# Mutating a minibinder against a DUF3822 family protein

The target was a DUF3822 family protein: MPVAYNIHPAFTVDDETLLETDLTACHLLVLVGSGTFSYVVYEPVAKKFLALKSYHFQPQKIALADLEMIEEVFEVDKLLFTAFRSVLLAFDTGSGVLVPQQYFNAGLKKDYLHLVQPEKVQEAVLSDLIYGQPFVNVYSLDKDLVGFLRKEFSSDLVIHASSALLLAYPMDFDFNNEKGIAFVEVQRNAITITIYKAGKLLIHQEAEYQSGLDVVYTVVNTLRLLGMDEKEVKVKLSGALVKDNAVYQEMYKFIPNLEWAQRLPGFSYISKMQEIPGYYFHNLYALALCV

The starting minibinder was: DEIEEMKEWIEQLASNELFEIGREIISGGGRREAEEEFEELLEAAVELVRKVFGIDDEDEIEEIEEELFPAFVFSVLFGLQQ

A model of the two together, with the target as the first chain:
């Protein structure tokens, strides 16, 4: 019996501008998350996002199920076969370790990563230089998933999604706050917390969570380990959240200076895309900083 | 001093894992298991510093461990307070 392939996107946002634009002059910015496959079409001269699609899959017990679902997307989404100027492949699966560039050795990529992460049998270990910053982001991806997407898009442009966010965070108006600022990117099963004080990066880490209260504990305890007070630090929240989400509700109770991440300055969006809260696809829009 | 900067970076990188080790002790998760996790993490951190800087002198390696140990213990003790 053939498996039914009724994949429908959770978000589809475009207008006639997409049909009126030479897509060979545009970038396709792709983001693969845990149980998600999303993309935007980005026009770099106008710095304008022309289309957005996001596919949400049912939670799976193994990573191979996500690859199977992504293969089904290619059966139904014809835009993916367009000859774009380039295709950027960003992954939000797994976490990266930021290694100071001055003692980064490419032969030791696994050693840095596996200080705090278990080794995986089918891993591809990659690294991203963070432009203008003295860090290399080292991370692990599923070899089969990366191999499939590189082949289907004929693209070698691979990053971890956090590398794009690290380029985005210094653009925040509160970046140089002397009391500190914490950026919290929320995914289905994990958060990524990135903390700065007076423009200096202090920590960048992923933590798994099961409840909204787990997220509050992680944020507060991480701040306290750095000698910072959650009552004084500004916290910026981003990710696929709505106001009745348990993570937001618990954070709102305990974090007095909680704000939603704002859209990146200097970009424009088709009007339908502006109806989506800017914080929701913050990680996806940030990919434009990498092309 | 590059070695000092790397040790500070390692302390930050390991801090959340060390905090969780402290929480395991409080929750009754087994002190022996937590001690093994601590020792493995400290040993891996020392080995990483050794590899990055090409250090073969056993006295120098021991000094690295002696400098990392108090910071690692501090992170565990912070977890115990939870």
């Amino acid at each position: 019996m053939p498996v039914a392939y009724n994949i429908h996107p959770a978000f589809t946002v475009d207008d006639e501008t997409l049909l009126e634009t030479d897509l060979t002059a545009c970038h396709l910015l792709v983001l693969v998350g845990s149980g998600t496959f999303s993309y935007v079409v980005y026009e770099p001269v106008a710095k304008k996002f022309l289309a957005l699609k996001s596919y949400h899959f049912q939670p799976q017990k193994i990573a191979l199920a996500d690859l199977e679902m992504i293969e089904e997307v290619f059966e139904v989404d014809k835009l993916l076969f367009t000859a774009f100027r380039s295709v950027l492949l960003a992954f939000d699966t797994g976490s990266g370790v930021l290694v100071p560039q001055q003692y980064f050795n490419a032969g030791l990529k696994k050693d840095y990563l596996h200080l705090v992460q278990p080794e995986k049998v089918q891993e591809a270990v990659l690294s991203d230089l963070i432009y203008g910053q003295p860090f290399v982001n080292v991370y692990s991806l599923d070899k089969d998933l990366v191999g499939f997407l590189r082949k289907e898009f004929s693209s070698d442009l691979v990053i971890h999604a956090s590398s794009a966010l690290l380029l985005a965070y210094p653009m925040d108006f509160d970046f140089n706050n002397e009391k500190g600022i914490a950026f919290v990117e929320v995914q289905r099963n994990a958060i990524t917390i990135t903390i700065y004080k007076a423009g200096k990066l202090l920590i960048h880490q992923e933590a798994e969570y099961q409840s909204g209260l787990d997220v509050v504990y992680t944020v507060v305890n991480t701040l306290r380990l750095l000698g910072m007070d959650e009552k004084e630090v500004k916290v910026k929240l981003s990710g696929a959240l709505v106001k009745d989400n348990a993570v937001y509700q618990e954070m709102y109770k305990f974090i007095p200076n909680l704000e939603w991440a704002q859209r990146l300055p200097g970009f424009s969006y088709i009007s339908k895309m502006q109806e989506i809260p800017g914080y929701y696809f913050h990680n996806l829009y940030a990919l434009a900083l990498c092309v | 001093d590059e070695i000092e900067e790397m040790k500070e970076w390692i302390e930050q990188l390991a801090s959340n894992e060390l905090f969780e080790i402290g929480r395991e002790i409080i929750s009754g998760g087994g002190r022996r298991e937590a001690e093994e996790e601590f020792e493995e993490l400290l040993e891996a951190a020392v080995e990483l510093v050794r590899k990055v800087f090409g250090i073969d002198d056993e006295d120098e390696i021991e000094e690295i461990e002696e400098e990392l140990f108090p910071a690692f213990v501090f992170s565990v003790l912070f977890g115990l307070q939870q």

All structures and binding outcomes here were computed predictions, not measurements, and would need experimental confirmation.

## Step 1: A14R, N16P, A45I and L48Y

On the binder's first helix, A14 and N16 grazed target V116 and Q205, respectively. On its second, A45 grazed target L115, and L48 rested against target D111 and Y112. The calculation strongly disfavored these four mutations together, so the starting design remained the parent, the design we built on. No reliable bound arrangement emerged. Proline may have disrupted the helix, or the larger side chains may have crowded the interface.

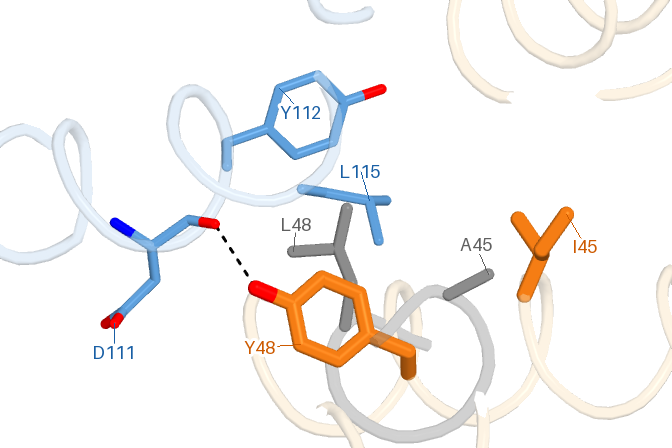
L48Y and A45I are shown near target D111, Y112 and L115, with old side chains gray, new ones orange and target residues blue. Only one of the repeated predictions is pictured each time, with dashes for its possible hydrogen bonds; the text follows the consensus of the predictions, so the two can differ.

## Step 2: E5L and Q82Y

Binder E5, early in the first helix, hydrogen-bonded to target Q102 and Y103, while the terminal Q82 brushed target N221. This pair was predicted to bind worse and was dropped. Y82 found target Y217, but L5 only skimmed Y103. Leucine's side chain cannot hydrogen-bond, and that loss may have outweighed the new packing.

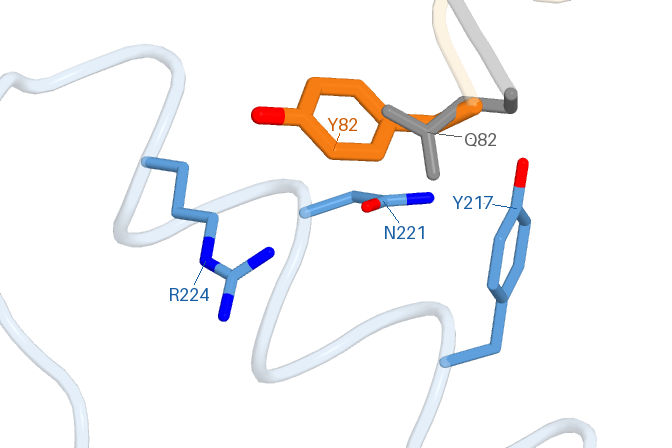
Q82Y is shown with target Y217, N221 and R224.

## Step 3: L48D and Q82R

Here we returned to binder L48, lying against target D111 and Y112, and to Q82, just reaching target N221. Predicted binding was far worse, and the parent stayed. The variant could not be placed with confidence. Aspartate probably removed nonpolar packing while bringing a negative charge close to target D111, although it was not tested alone.

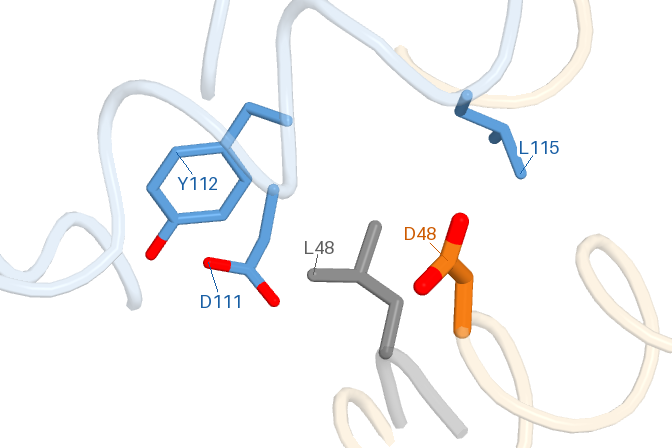
L48D is laid onto the parent's pose, beside target D111, Y112 and L115.

## Step 4: E5G, W9D, L41V and K51R

In the binder's first helix, E5 bonded to target Q102 and Y103. W9 lay against target V97 through P100, Y103 and Y112, and hydrogen-bonded to the L98 backbone. In the second helix, L41 touched target L115, while K51 touched target L108 and formed a salt bridge with D111.

The calculation disfavored this set, and it was discarded. The binder took a different pose, with no lasting contact at any mutated position. Losing tryptophan's broad ring was a plausible contributor.

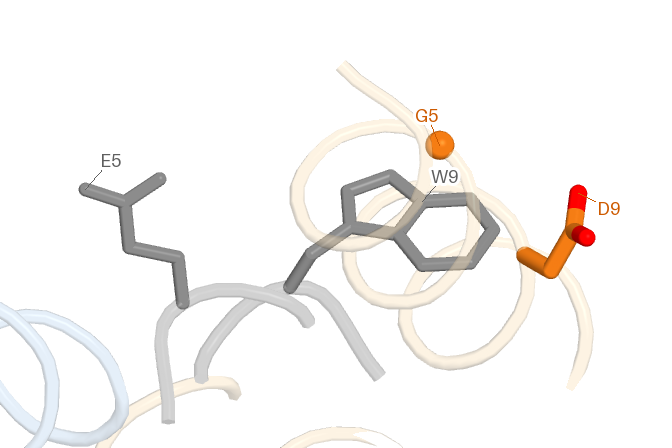
W9D and E5G are shown with the parent laid onto the new pose and no target residue near enough to draw.

## Step 5: Q12R and S15L

Midway along the binder's first helix, Q12 made a backbone hydrogen bond to target Q205, and S15 made only glancing contact with target Q205 and L225. The variant was predicted to bind better and became the parent.

R12 kept the Q205 bond, added one to the target's L202 backbone, and leaned on L226. L15 settled against target I203, L225 and L226. Elsewhere, binder I10 met target L115, and binder F53 met target Y103. Covering the hydrophobic patch around L226 likely helped, though the two mutations could not be separated.

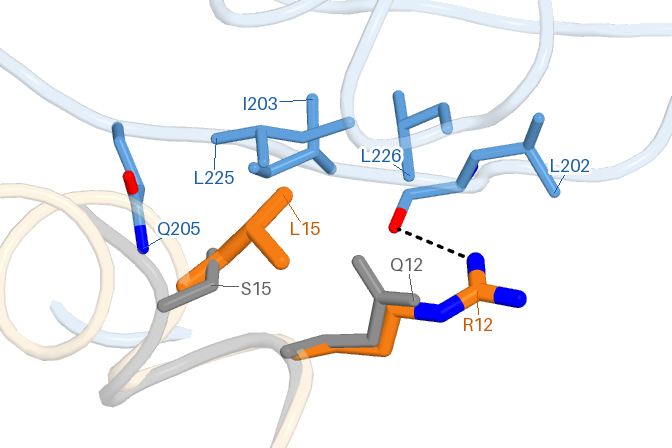
Q12R and S15L are shown with target L202, I203, Q205, L225 and L226.

## Step 6: E5K, R12A, L13M and F53V

Binder E5 bonded to target Q102 and Y103, and R12 engaged target L202, Q205 and L226. Its neighbor L13 contacted target V97, V116 and Q205, while F53, on the second helix, touched target Y103. These mutations were disfavored by the calculation and left behind.

M13 packed against target V97, Y112 and L115, but K5 lost the hydrogen bonds, A12 kept only its backbone bond, and V53 had no stable contact. Together, those losses probably explained the decline.

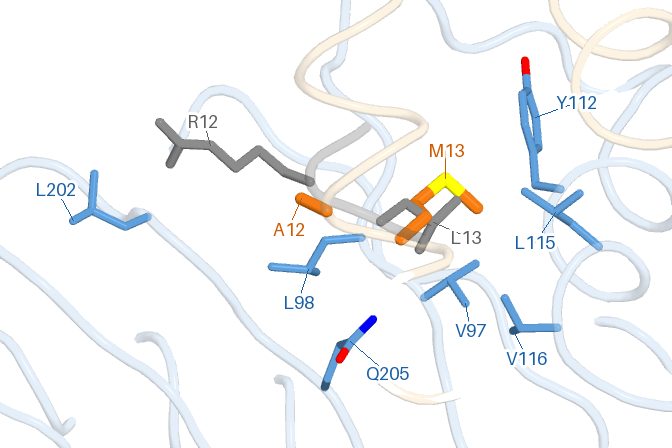
L13M and R12A are shown with target V97, L98, Y112, L115, V116, L202 and Q205.

## Step 7: A14L and F78Q

Binder A14 only grazed target V116 and Q205, and F78, on the fourth helix, by now had no consistent target contact. The calculation favored the pair, and both were carried forward. L14 packed against target L115, which binder L41 released, while Q78 stayed unengaged. Leucine plausibly suited this nonpolar surface, but an indirect effect of F78Q remained possible.

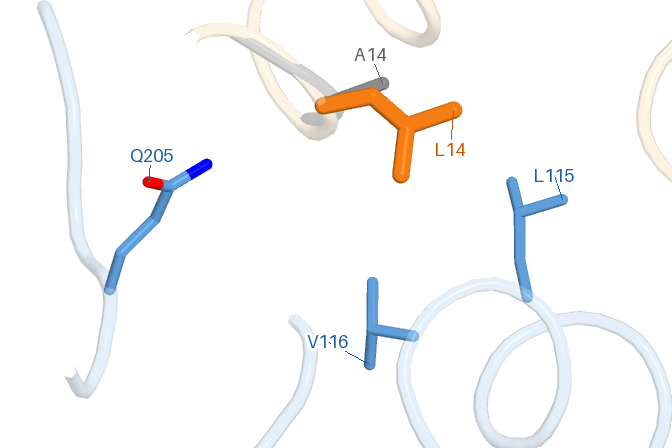
A14L is shown with target L115, V116 and Q205.

## Step 8: M6F, L13A, E17K and R23Q

All four positions lay on the binder's first helix. M6 touched target Y103 and made a backbone bond to it, while L13 touched target V97 and V116 and made one to Q205. E17 had no regular partner, and R23 brushed target Y217. Better binding was predicted, making this the new parent.

F6 contacted both target Y103 and Y112. A13 gave up its packing but kept the backbone bond, and neither K17 nor Q23 held a contact. Binder E2 and E5 gained packing against target Y103, and L14 reached target V116. An aromatic ring meeting two tyrosines offered a likely, though not isolated, explanation.

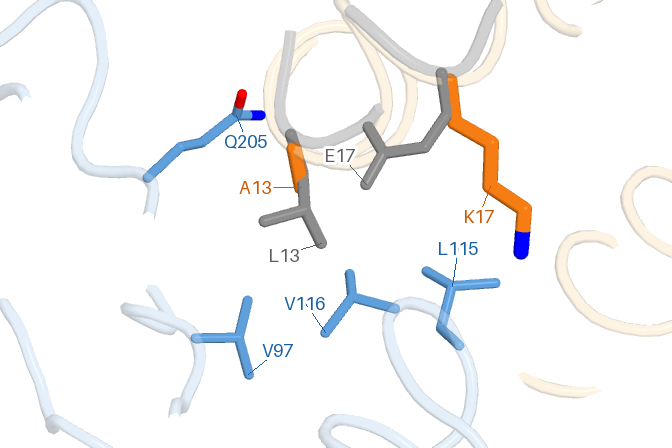
L13A and E17K are shown with target V97, L115, V116 and Q205.

## Step 9: E2D and F53R

Binder E2, near the amino terminus, and F53 both rested against target Y103, with E2 adding a backbone hydrogen bond. The result was strongly disfavored by the calculation, so the parent stood. D2 retained the bond, but neither new residue packed against the tyrosine. A shorter side chain at one position and a charge replacing a ring at the other probably left it less well covered.

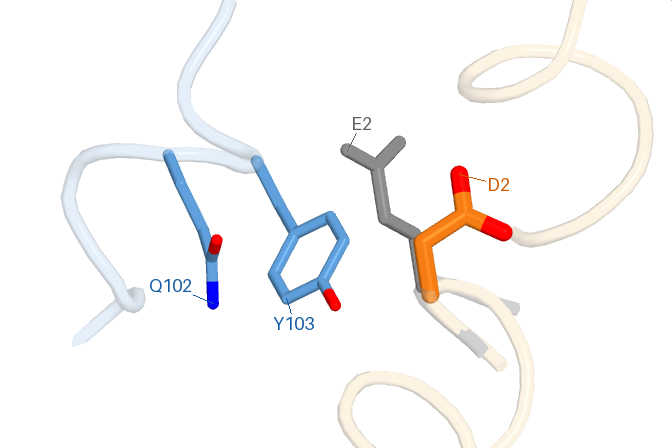
E2D is shown with target Q102 and Y103.

## Step 10: N16L and E20N

Farther along the binder's first helix, N16 hydrogen-bonded to target Q205, and E20 had no persistent contact. Predicted binding was about the same, and neither mutation was kept. L16 traded the bond for packing against target T222, perhaps an even exchange, while N20 remained unengaged.

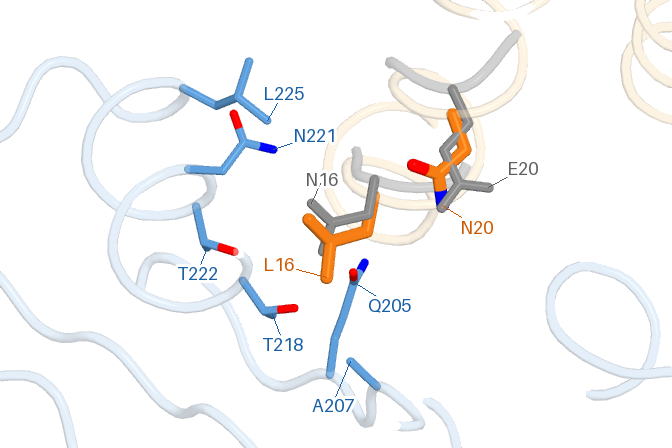
N16L and E20N are shown with target Q205, A207, T218, N221, T222 and L225.

## Step 11: E2Q and A45G

Binder E2 held target Y103 through packing and a backbone bond, while A45 lightly touched target L115. The calculation showed no real preference, leaving the parent in place. Both new residues preserved those contacts. Compared with aspartate, glutamine suggested that length mattered more than charge at position 2.

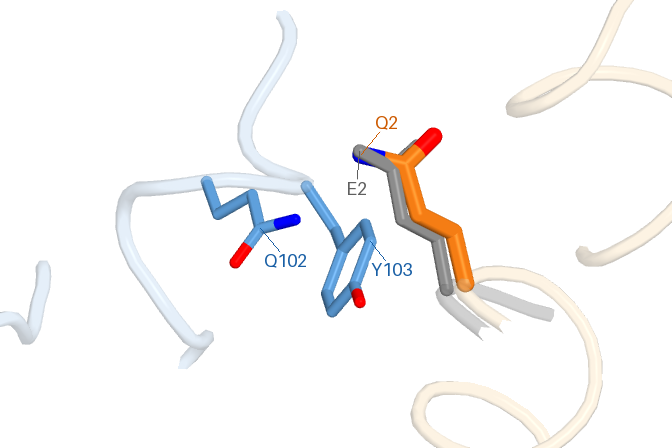
E2Q is shown with target Q102 and Y103.

## Step 12: E5K, I10Y, L41R and V52I

From the binder's first helix, E5 bonded to target Q102 and Y103, and I10 lay against target L115. From the second, L41 grazed that same leucine, and V52 touched target Y112. This combination was predicted to bind far worse and was set aside.

Y10 still met target L115, and R41 bonded to the target backbone at H114 and L115. However, K5 lost the hydrogen bonds, I52 shifted to target Y103, and binder F6 lost target Y112. Disturbance around the two tyrosines may have outweighed the added bonds.

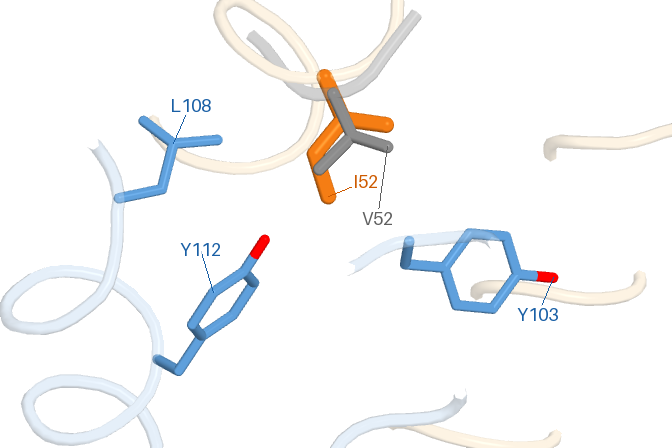
V52I is shown with target Y103, L108 and Y112.

## Step 13: A44K and Q82S

A44, on the binder's second helix, just reached target L115, and Q82 no longer had a regular partner. The prediction hardly moved, so the parent was retained. K44 bonded to the target's H114 backbone and S82 stayed free, while binder R12 lost its backbone bond to target Q205. The gain and loss may have canceled.

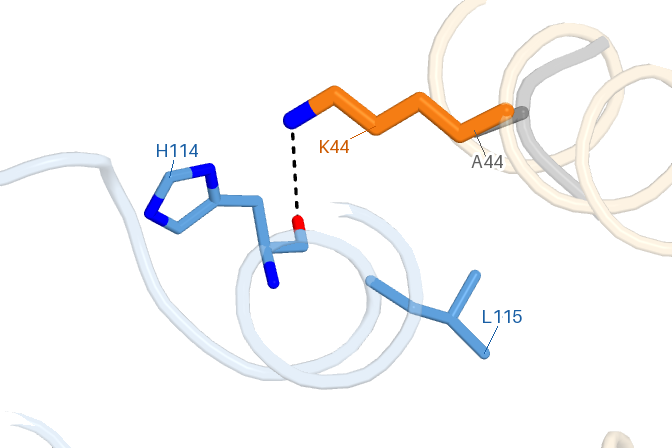
A44K is shown with target H114 and L115.

## Step 14: L48V and V52A

One helical turn apart, binder L48 and V52 both lay against target Y112, with L48 also touching D111. Shrinking them was disfavored by the calculation, and the variant was dropped. V48 kept its partners and added target L115, but A52 only skimmed target L108. Binder E5 also lost its bond to target Q102. Alanine was probably too short to cover Y112.

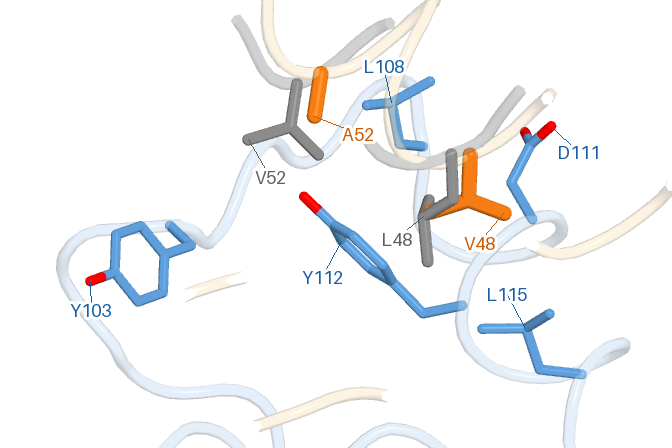
L48V and V52A are shown with target Y103, L108, D111, Y112 and L115.

## Step 15: F19Y and A45G

Binder F19, on the first helix, rested against target N221 and L225, and A45 brushed target L115. The variant was predicted to bind about as well as the parent and was not adopted. Both positions kept their contacts, suggesting that tyrosine's ring did the same job and its hydroxyl added little.

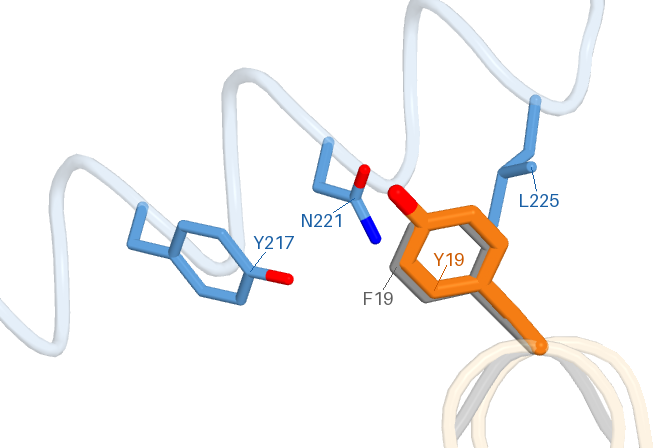
F19Y is shown with target Y217, N221 and L225.

## Together: M6F, Q12R, L13A, A14L, S15L, E17K, R23Q and F78Q

The best design came from step 8. It had a confidently modelled interface and was predicted to bind far better than the start.

Its sequence was: DEIEEFKEWIERALLNKLFEIGQEIISGGGRREAEEEFEELLEAAVELVRKVFGIDDEDEIEEIEEELFPAFVFSVLQGLQQ

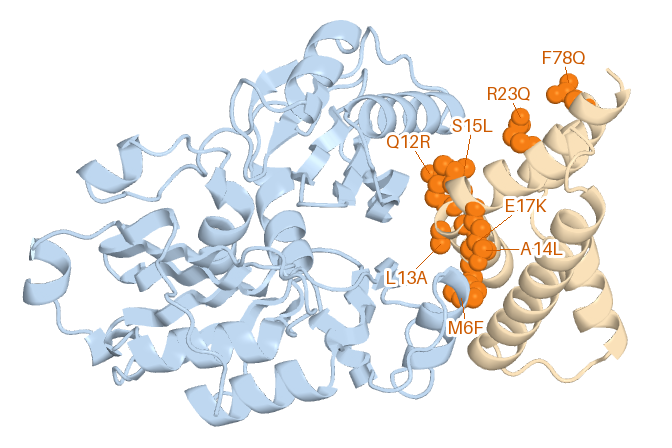
The final complex is shown with the target pale blue, the binder pale orange and side chains that differ from the start as orange spheres.

So what did this target want? The predictions favored close packing around its Y103 and Y112, supplied by aromatic binder residues F6, W9 and F53 and aliphatic L48 and V52. W9 also covered the target strand from V97 to P100. Around this core, the predictions favored glutamate at binder position 5 for hydrogen bonding and accepted glutamate or glutamine at 2, while K51 paired with target D111.

Farther along the first helix, the favored designs placed nonpolar I10 and L14 against target L115, and L15 against target I203, L225 and L226. The long R12 reached the target's L202 backbone. Alanine sufficed at binder position 13, asparagine or leucine at 16, and phenylalanine or tyrosine at 19.

The calculation disfavored variants that put charges at binder positions 9, 48 or 53, replaced E5, resized V52, or introduced proline into the first helix. Because every step combined mutations, these preferences remained inferences about individual positions.